Nanobody design against TPR repeat-containing protein 08

The target was TPR repeat-containing protein 08 from Orientia tsutsugamushi, possibly just one domain of it. The site was an almost entirely helical surface, with hydrophobic side chains lying among polar and charged ones.

Target sequence: MLPLILISRIKYKPDLAEAYMNKGNVLNELGQHQEAIKKFNLAIKYKPGLIAPYIRDILKKLEMQ

Starting nanobody: EVQLLESGGGEVQPGGSLRLSCAASGFTLSDYIMSWYRQAPGKQREWVSTIMPNGNTDYAESVKGRFTISRDNAKNTLYLQMSSLRAEDTAVYYCAKVEVVGGWYIHFKPSWGQGTLVTVKP

Here is the predicted structure of the unmutated complex.
């Protein structure tokens, strides 16, 4: 039930946030999950607009966990 | 090891003030979404306030204008300044680290502290 956000790389030159997301995906494939999480959160730090429209709803849904 | 240690709770009269602290270890606090939640007796846990890594803040309507979230990055500590306290603010207050845990389909995972009790006398 958490919102899903897919970042497309096809149409654009990678920006810093997209590069961090891509690095995180590679780290996950390599089994380095904690390092992947760090890269994902850096992506959000540099481009909060990836989640800004949805963040309040996400945080309110975390009440149930 | 990631740890979140809340402190600063206690008893207070209506209209009083308290400052809650959440000392973080094992991660850099300013790199993550950090939030306060609270749980009153017999109620579900309720979102109170959030600070984003970029410093933007947001508040539940029930506390806006009375509560202020802040952080001290040098001390790796999150704060909640509570003012104009009311009986309905009585709750255990929890600090939360909210992590993004997936790249293709972004998922969120909270990590919770043990909580600190705030009691506002009737």
């Amino acid at each position: 039930m958490l919102p899903l956000i897919l970042i497309s790389r096809i149409k654009y030159k990678p920006d810093l946030a997209e590069a961090y997301m891509n690095k995180g995906n590679v780290l996950n494939e390599l089994g380095q999950h904690q390092e992947a999480i760090k890269k994902f959160n850096l992506a959000i730090k540099y481009k909060p607009g990836l989640i800004a429209p949805y963040i309040r709803d996400i945080l309110k849904k975390l009440e149930m966990q | 090891e990631v740890q979140l240690l809340e402190s600063g709770g206690g008893e207070v009269q209506p209209g009083g003030s308290l400052r809650l602290s959440c000392a973080a270890s094992g991660f850099t606090l300013s790199d993550y979404i950090m939030s306060w939640y609270r749980q009153a007796p017999g109620k579900q846990r309720e979102w109170v306030s959030t600070i984003m890594p970029n410093g933007n803040t947001d508040y539940a309507e029930s506390v806006k204008g009375r509560f202020t979230i802040s952080r001290d990055n040098a001390k790796n500590t999150l704060y909640l300044q509570m003012s104009s306290l009311r009986a309905e603010d009585t709750a255990v207050y929890y600090c939360a680290k909210v992590e993004v845990v997936g790249g293709w389909y972004i998922h969120f995972k909270p990590s919770w502290g043990q909580g600190t009790l705030v009691t506002v006398k009737p």

Structures and binding effects alike were computed predictions, and experiments might show something different. Numbering runs sequentially along each chain, without an antibody scheme. Each step edited the parent sequence, meaning the best design so far, and was compared with it.

In the starting model, the binder's Asp31 in CDR1 and Asp58 in CDR2 formed salt bridges with target Lys45 and Arg56, respectively. Framework residues Tyr37 and Trp47 met target Leu59 and Glu63, while CDR3 lay across target residues including Ile37, Phe40, Ile44, Ile58 and Leu62.

Following Asn54Ser/Val101Leu, the first step, predicted binding was essentially unaltered. In CDR2, serine rested against target Pro48, which asparagine had only grazed. In CDR3, leucine packed against target Ile37 as valine had, suggesting that either aliphatic side chain could serve there. The starting design remained the parent sequence.

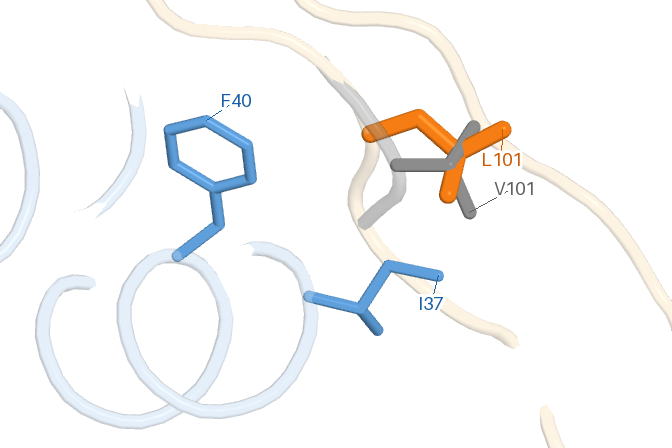
Val101Leu is shown with the old side chain in gray, the new one in orange, and target Ile37 and Phe40 in blue. Dashes in these pictures mark polar contacts in a single prediction; the text goes by what most predictions agree on, which may be fewer bonds.

The predicted change in binding for Met52Leu/Val101Ser was a decrease. Met52 in CDR2 had contacted target Ile51, and Val101 in CDR3 had contacted target Ile37. The variant could not be placed reliably, so its contacts were unknown. Polar serine may have been a poor partner for isoleucine, or branched leucine may have lacked methionine's reach.

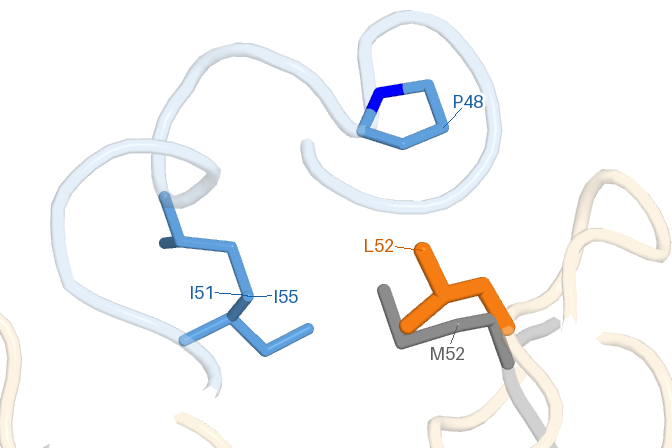
Met52Leu is shown beside target Pro48, Ile51 and Ile55.

With Glu99Asp/Tyr105Gly, both in CDR3, the target was expected to be bound about as well as by the parent sequence. Aspartate kept the contact with target Ile37, and glycine gave up only a marginal one with target Ile5. Binder Trp104 gained packing against target Met21, perhaps offsetting Val100's loss of its backbone hydrogen bond to target Asn41 and its contact with target Ile44. Neither edit was kept.

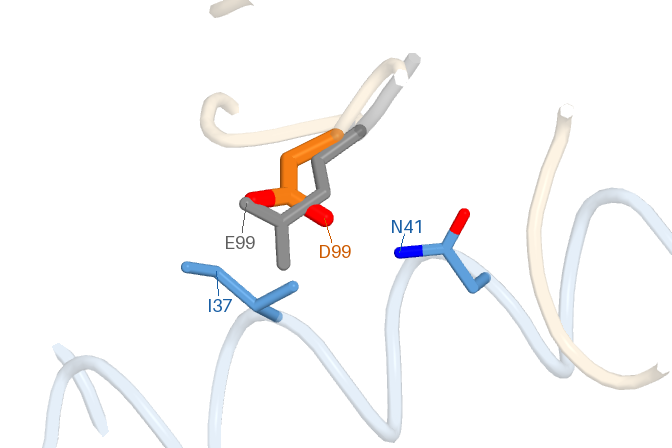
Glu99Asp is shown with target Ile37 and Asn41.

In modelled binding, the Tyr59Arg/Val100Leu variant was improved. Leu100 in CDR3 retained valine's packing against target Phe40 and Ile44 and its backbone hydrogen bond to target Asn41, although it no longer packed against that asparagine. In CDR2, Arg59 only brushed target Arg56, to which Tyr59 had made a backbone hydrogen bond. Elsewhere, binder Pro110 gained contact with target Gln65, and binder Lys64 no longer sat close to target Arg56. A better hydrophobic fit or less repulsion between positive charges could have explained the gain. This variant became the parent sequence.

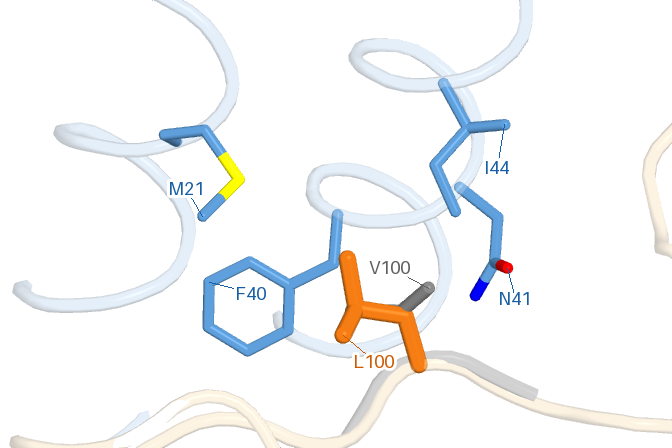
Val100Leu is shown among target Met21, Phe40, Asn41 and Ile44.

After Ile33Tyr/Gly103Asn, predicted binding was reduced. Ile33 in CDR1 had lightly touched target Ile51 and Ile55, and Gly103 in CDR3 had skimmed target Asn25, Asn28 and Phe40. Both edits added bulk near the target and may have crowded it, but no dependable model of the complex emerged to confirm this.

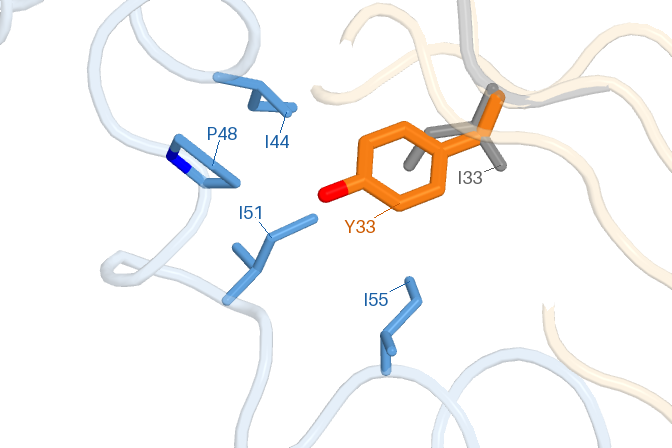
Ile33Tyr is laid onto the parent's pose beside target Ile44, Pro48, Ile51 and Ile55.

For Glu99Gln/Pro110Ser, the computed change in binding was a large decrease. In the parent's CDR3, Glu99 had packed against target Ile37, and Pro110 against target Leu62 and Gln65. The variant's placement was uncertain. Serine removed the rigid, nonpolar proline ring beside a leucine, a plausible cost that could not be separated from the glutamine's effect.

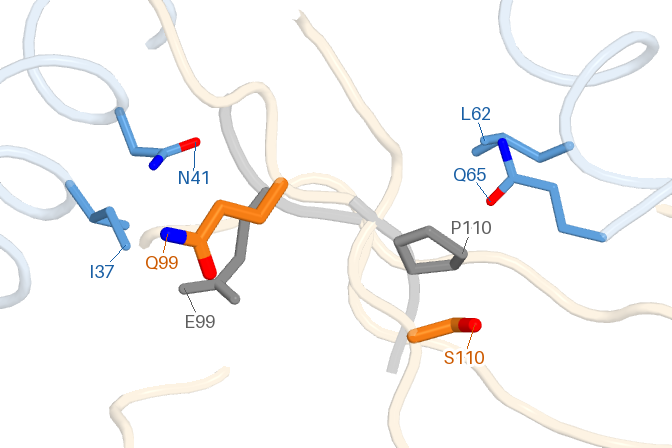
Glu99Gln/Pro110Ser is overlaid on the parent's pose with target Ile37, Asn41, Leu62 and Gln65.

With Glu99Met/Pro110Ala, the target was predicted to be bound far better than by the parent sequence. Met99 packed against target Ile37 as glutamate had, but offered that hydrophobic residue a flexible, nonpolar partner in place of a charged one. Ala110 kept the contact with target Leu62 and exchanged packing against target Gln65 for a backbone hydrogen bond to it. Unlike proline, alanine has a backbone NH and a less constrained geometry, which may have allowed that bond. Either CDR3 edit could have driven the gain, and both were carried forward.

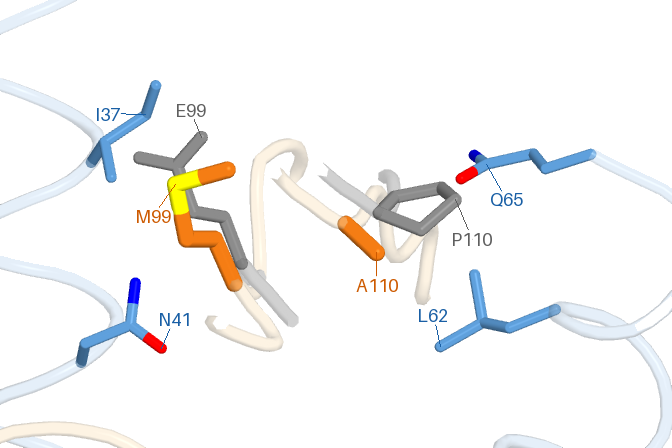
Glu99Met/Pro110Ala is shown with target Ile37, Asn41, Leu62 and Gln65.

The Met99Thr/Phe108Leu variant was severely impaired in predicted binding. In CDR3, Met99 had covered target Ile37, while Phe108 had spanned target Ile44, Ile51 and Ile58. The new contacts could not be assigned with confidence. Both replacements were smaller, so reduced coverage of these isoleucines was a reasonable inference.

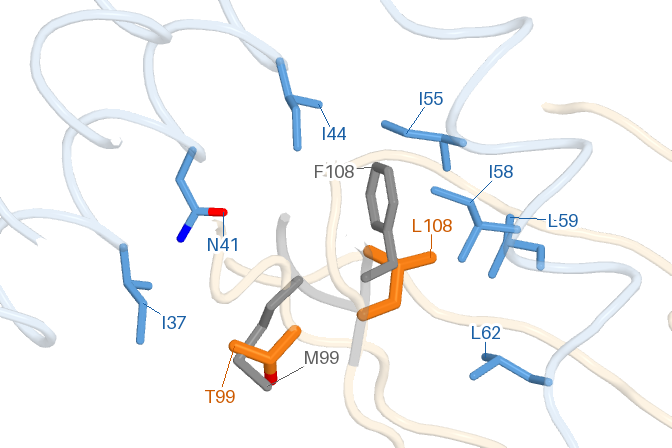
Met99Thr/Phe108Leu is shown with target Ile37, Asn41, Ile44, Ile55, Ile58, Leu59 and Leu62.

Following Asp58Gln/Gly103Glu, modelled binding was greatly reduced. Asp58 in CDR2 had formed the salt bridge with target Arg56, and in this parent Gly103 in CDR3 made a backbone hydrogen bond to target Asn25. No reliable bound arrangement was found for the variant. Neutral glutamine could not preserve a salt bridge, and glutamate may have disturbed a loop shape that depended on glycine.

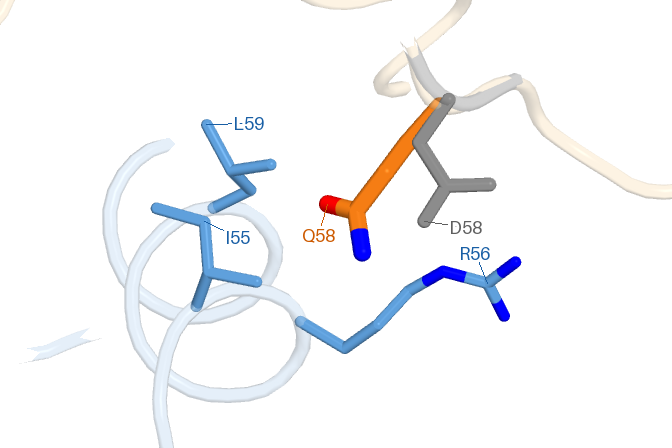
Asp58Gln is laid onto the parent's pose near target Ile55, Arg56 and Leu59.

The predicted effect of Tyr32Thr/Ala110Val was a large decrease in binding. Tyr32 in CDR1 had leaned on target Asn41, whereas the shorter threonine made no consistent contact. In CDR3, Val110 still met target Leu62 but lost the backbone hydrogen bond to target Gln65, possibly because its branched side chain shifted the backbone. Binder Arg59 gained a backbone hydrogen bond to target Arg56, which apparently did not compensate.

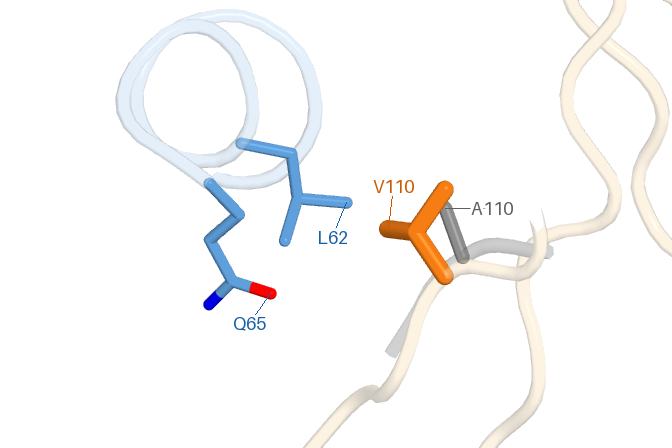
Ala110Val is shown beside target Leu62 and Gln65.

After Asp58Tyr/Arg59Trp in CDR2, the target was expected to be bound better than by the parent sequence. Tyr58 gave up the salt bridge with target Arg56 and packed against target Ile55. Trp59 made a backbone hydrogen bond to target Arg56, which Arg59 had hardly reached, and binder Met52 gained contact with target Pro48. Aromatic packing and removal of a positive charge near the target's arginine may together have outweighed the lost salt bridge. Both edits entered the parent sequence.

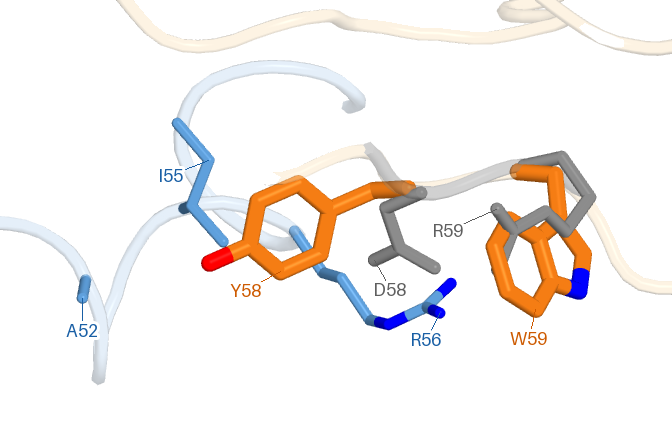
Asp58Tyr/Arg59Trp is shown with target Ala52, Ile55 and Arg56.

In computed binding, the Asn54Leu/Phe108Ile variant was strongly impaired. In CDR2, Leu54 contacted target Lys45 where asparagine had contacted target Pro48, and binder Met52 also lost that proline. In CDR3, Ile108 kept target Ile58 and reached target Leu62, but gave up target Ile44 and Ile51. This again suggested that a smaller aliphatic group could not span the surface covered by the phenyl ring, though the CDR2 changes may also have mattered.

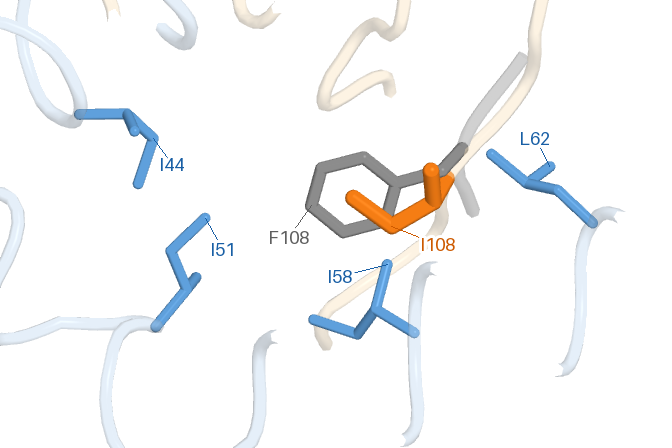
Phe108Ile is shown among target Ile44, Ile51, Ile58 and Leu62.

Following Ser30Glu/Met99His, predicted binding was reduced. Position 30 in CDR1 only grazed target Lys45 before and after, so the added negative charge yielded no salt bridge. His99 in CDR3 still contacted target Ile37, while binder Met52 lost target Pro48. The more polar histidine may have suited isoleucine less well, but the contacts at the edited positions did not explain the decline.

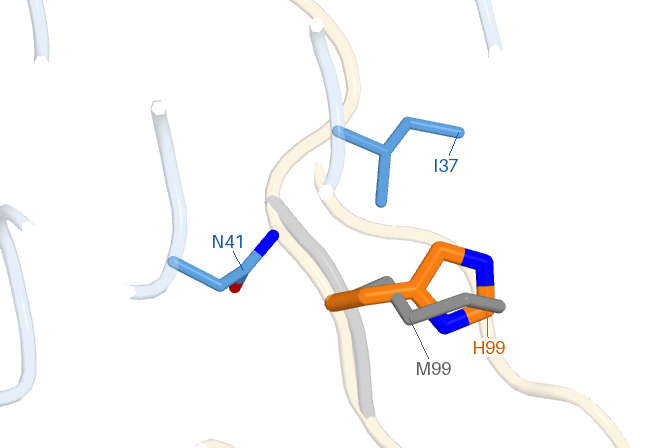
Met99His is shown with target Ile37 and Asn41.

For Tyr32Ile/Gly103Asn, the modelled change in binding was a steep decrease. Tyr32 in CDR1 had packed against target Asn41, and Gly103 in CDR3 had lain just within reach of target Met21, Asn25 and Phe40. The variant had no trustworthy placement. The result was consistent with earlier steps that removed this ring or this glycine, without showing which mattered more.

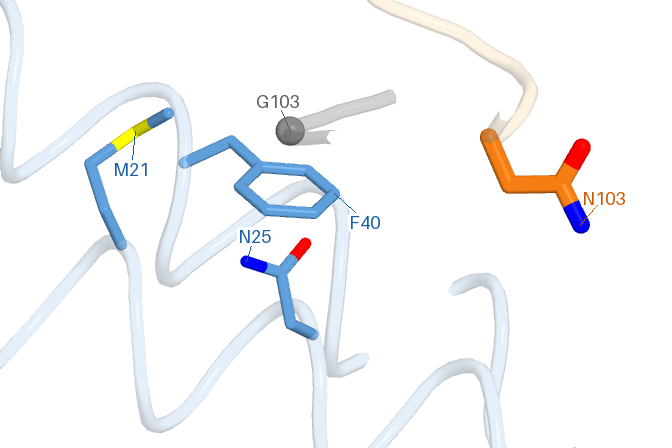
Gly103Asn is overlaid on the parent's pose near target Met21, Asn25 and Phe40.

With Tyr32Arg/Tyr58His, the target was predicted to be bound far worse than by the parent sequence. The two tyrosines, in CDR1 and CDR2, had rested on target Asn41 and Ile55, respectively. The new complex was too uncertain for its contacts to be read. Charged arginine and the smaller histidine may have been poor substitutes for these broad packing surfaces.

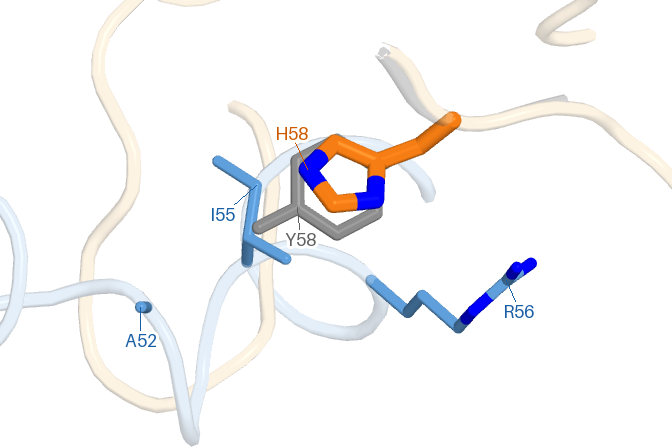
Tyr58His is laid onto the parent's pose beside target Ala52, Ile55 and Arg56.

The Pro53Tyr/Gly103Ser variant was greatly impaired in expected binding. Tyr53 in CDR2 kept proline's contact with target Lys45 and added target Ile44 and Pro48, while binder Met52 lost target Pro48. In place of glycine's faint contacts, Ser103 in CDR3 made backbone and side-chain hydrogen bonds to target Asn28 and packed against target Ile37. These added contacts did not account for the outcome. Proline and glycine both strongly influence backbone shape, so replacing them may have strained the loops.

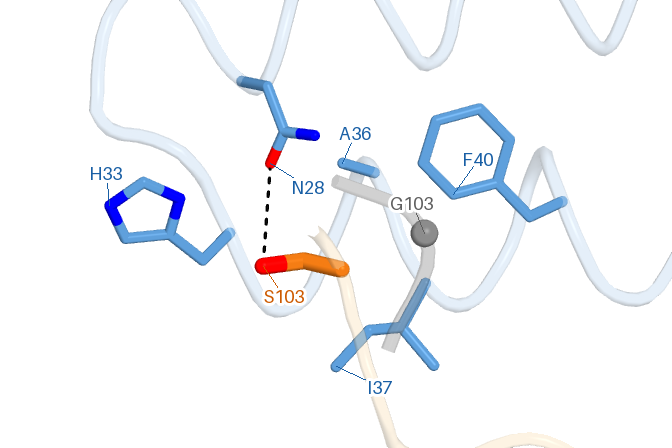
Gly103Ser is shown with the old binder laid onto the new pose, beside target Asn28, His33, Ala36, Ile37 and Phe40.

After Trp59Tyr/Met99Asp, predicted binding was sharply reduced. Tyr59 in CDR2 preserved the backbone hydrogen bond to target Arg56, and Asp99 in CDR3 still met target Ile37. However, binder Leu100 lost its backbone hydrogen bond to target Asn41, and binder Met52 lost target Pro48. Aspartate had earlier been tolerated in place of glutamate, which was already charged. Here it replaced methionine and probably surrendered a better hydrophobic match.

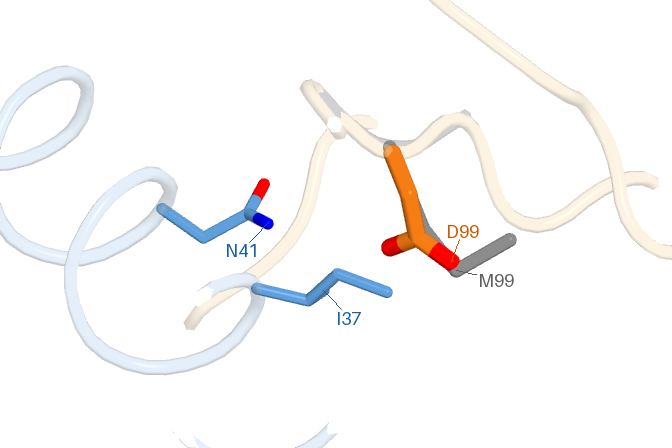
Met99Asp is shown beside target Ile37 and Asn41.

The best design came from the Asp58Tyr/Arg59Trp step and differed from the start by Asp58Tyr/Tyr59Trp/Glu99Met/Val100Leu/Pro110Ala. It was predicted to bind far better than the starting nanobody, with a confidently modelled interface.

Final sequence: EVQLLESGGGEVQPGGSLRLSCAASGFTLSDYIMSWYRQAPGKQREWVSTIMPNGNTYWAESVKGRFTISRDNAKNTLYLQMSSLRAEDTAVYYCAKVMLVGGWYIHFKASWGQGTLVTVKP

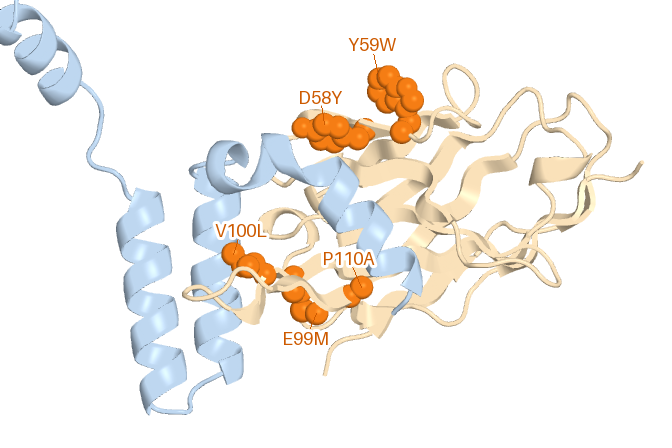
The final complex is shown with the target in pale blue, the binder in pale orange, and side chains that differ from the start as orange spheres.

The predictions favored hydrophobic coverage of the target's helices, supported by backbone hydrogen bonds. Because edits came in pairs, preferences at single positions remained inferences. In CDR3, the favored residues were methionine at 99 against target Ile37, leucine at 100 against target Met21, Phe40 and Ile44, and valine or leucine at 101. Phenylalanine was favored at 108 across target Ile44, Ile51 and Ile58, and small, nonpolar alanine at 110, with its backbone bonded to target Gln65.

In the other loops, the predictions favored tyrosines at 32 and 58 against target Asn41 and Ile55, tryptophan at 59 beside target Arg56, and methionine at 52 reaching target Pro48, Ile51 and Ile55. The binder's Asp31 salt bridge and its Tyr37 and Trp47 framework contacts were present at both start and finish, but were never tested by an edit.

The predictions disfavored variants that replaced binder Gly103 or Pro53, removed the ring at 32 or 108, exchanged Met99 for a polar or charged residue, or put serine or valine at 110. Matching side-chain chemistry and preserving loop shape appeared to matter more than simply adding contacts.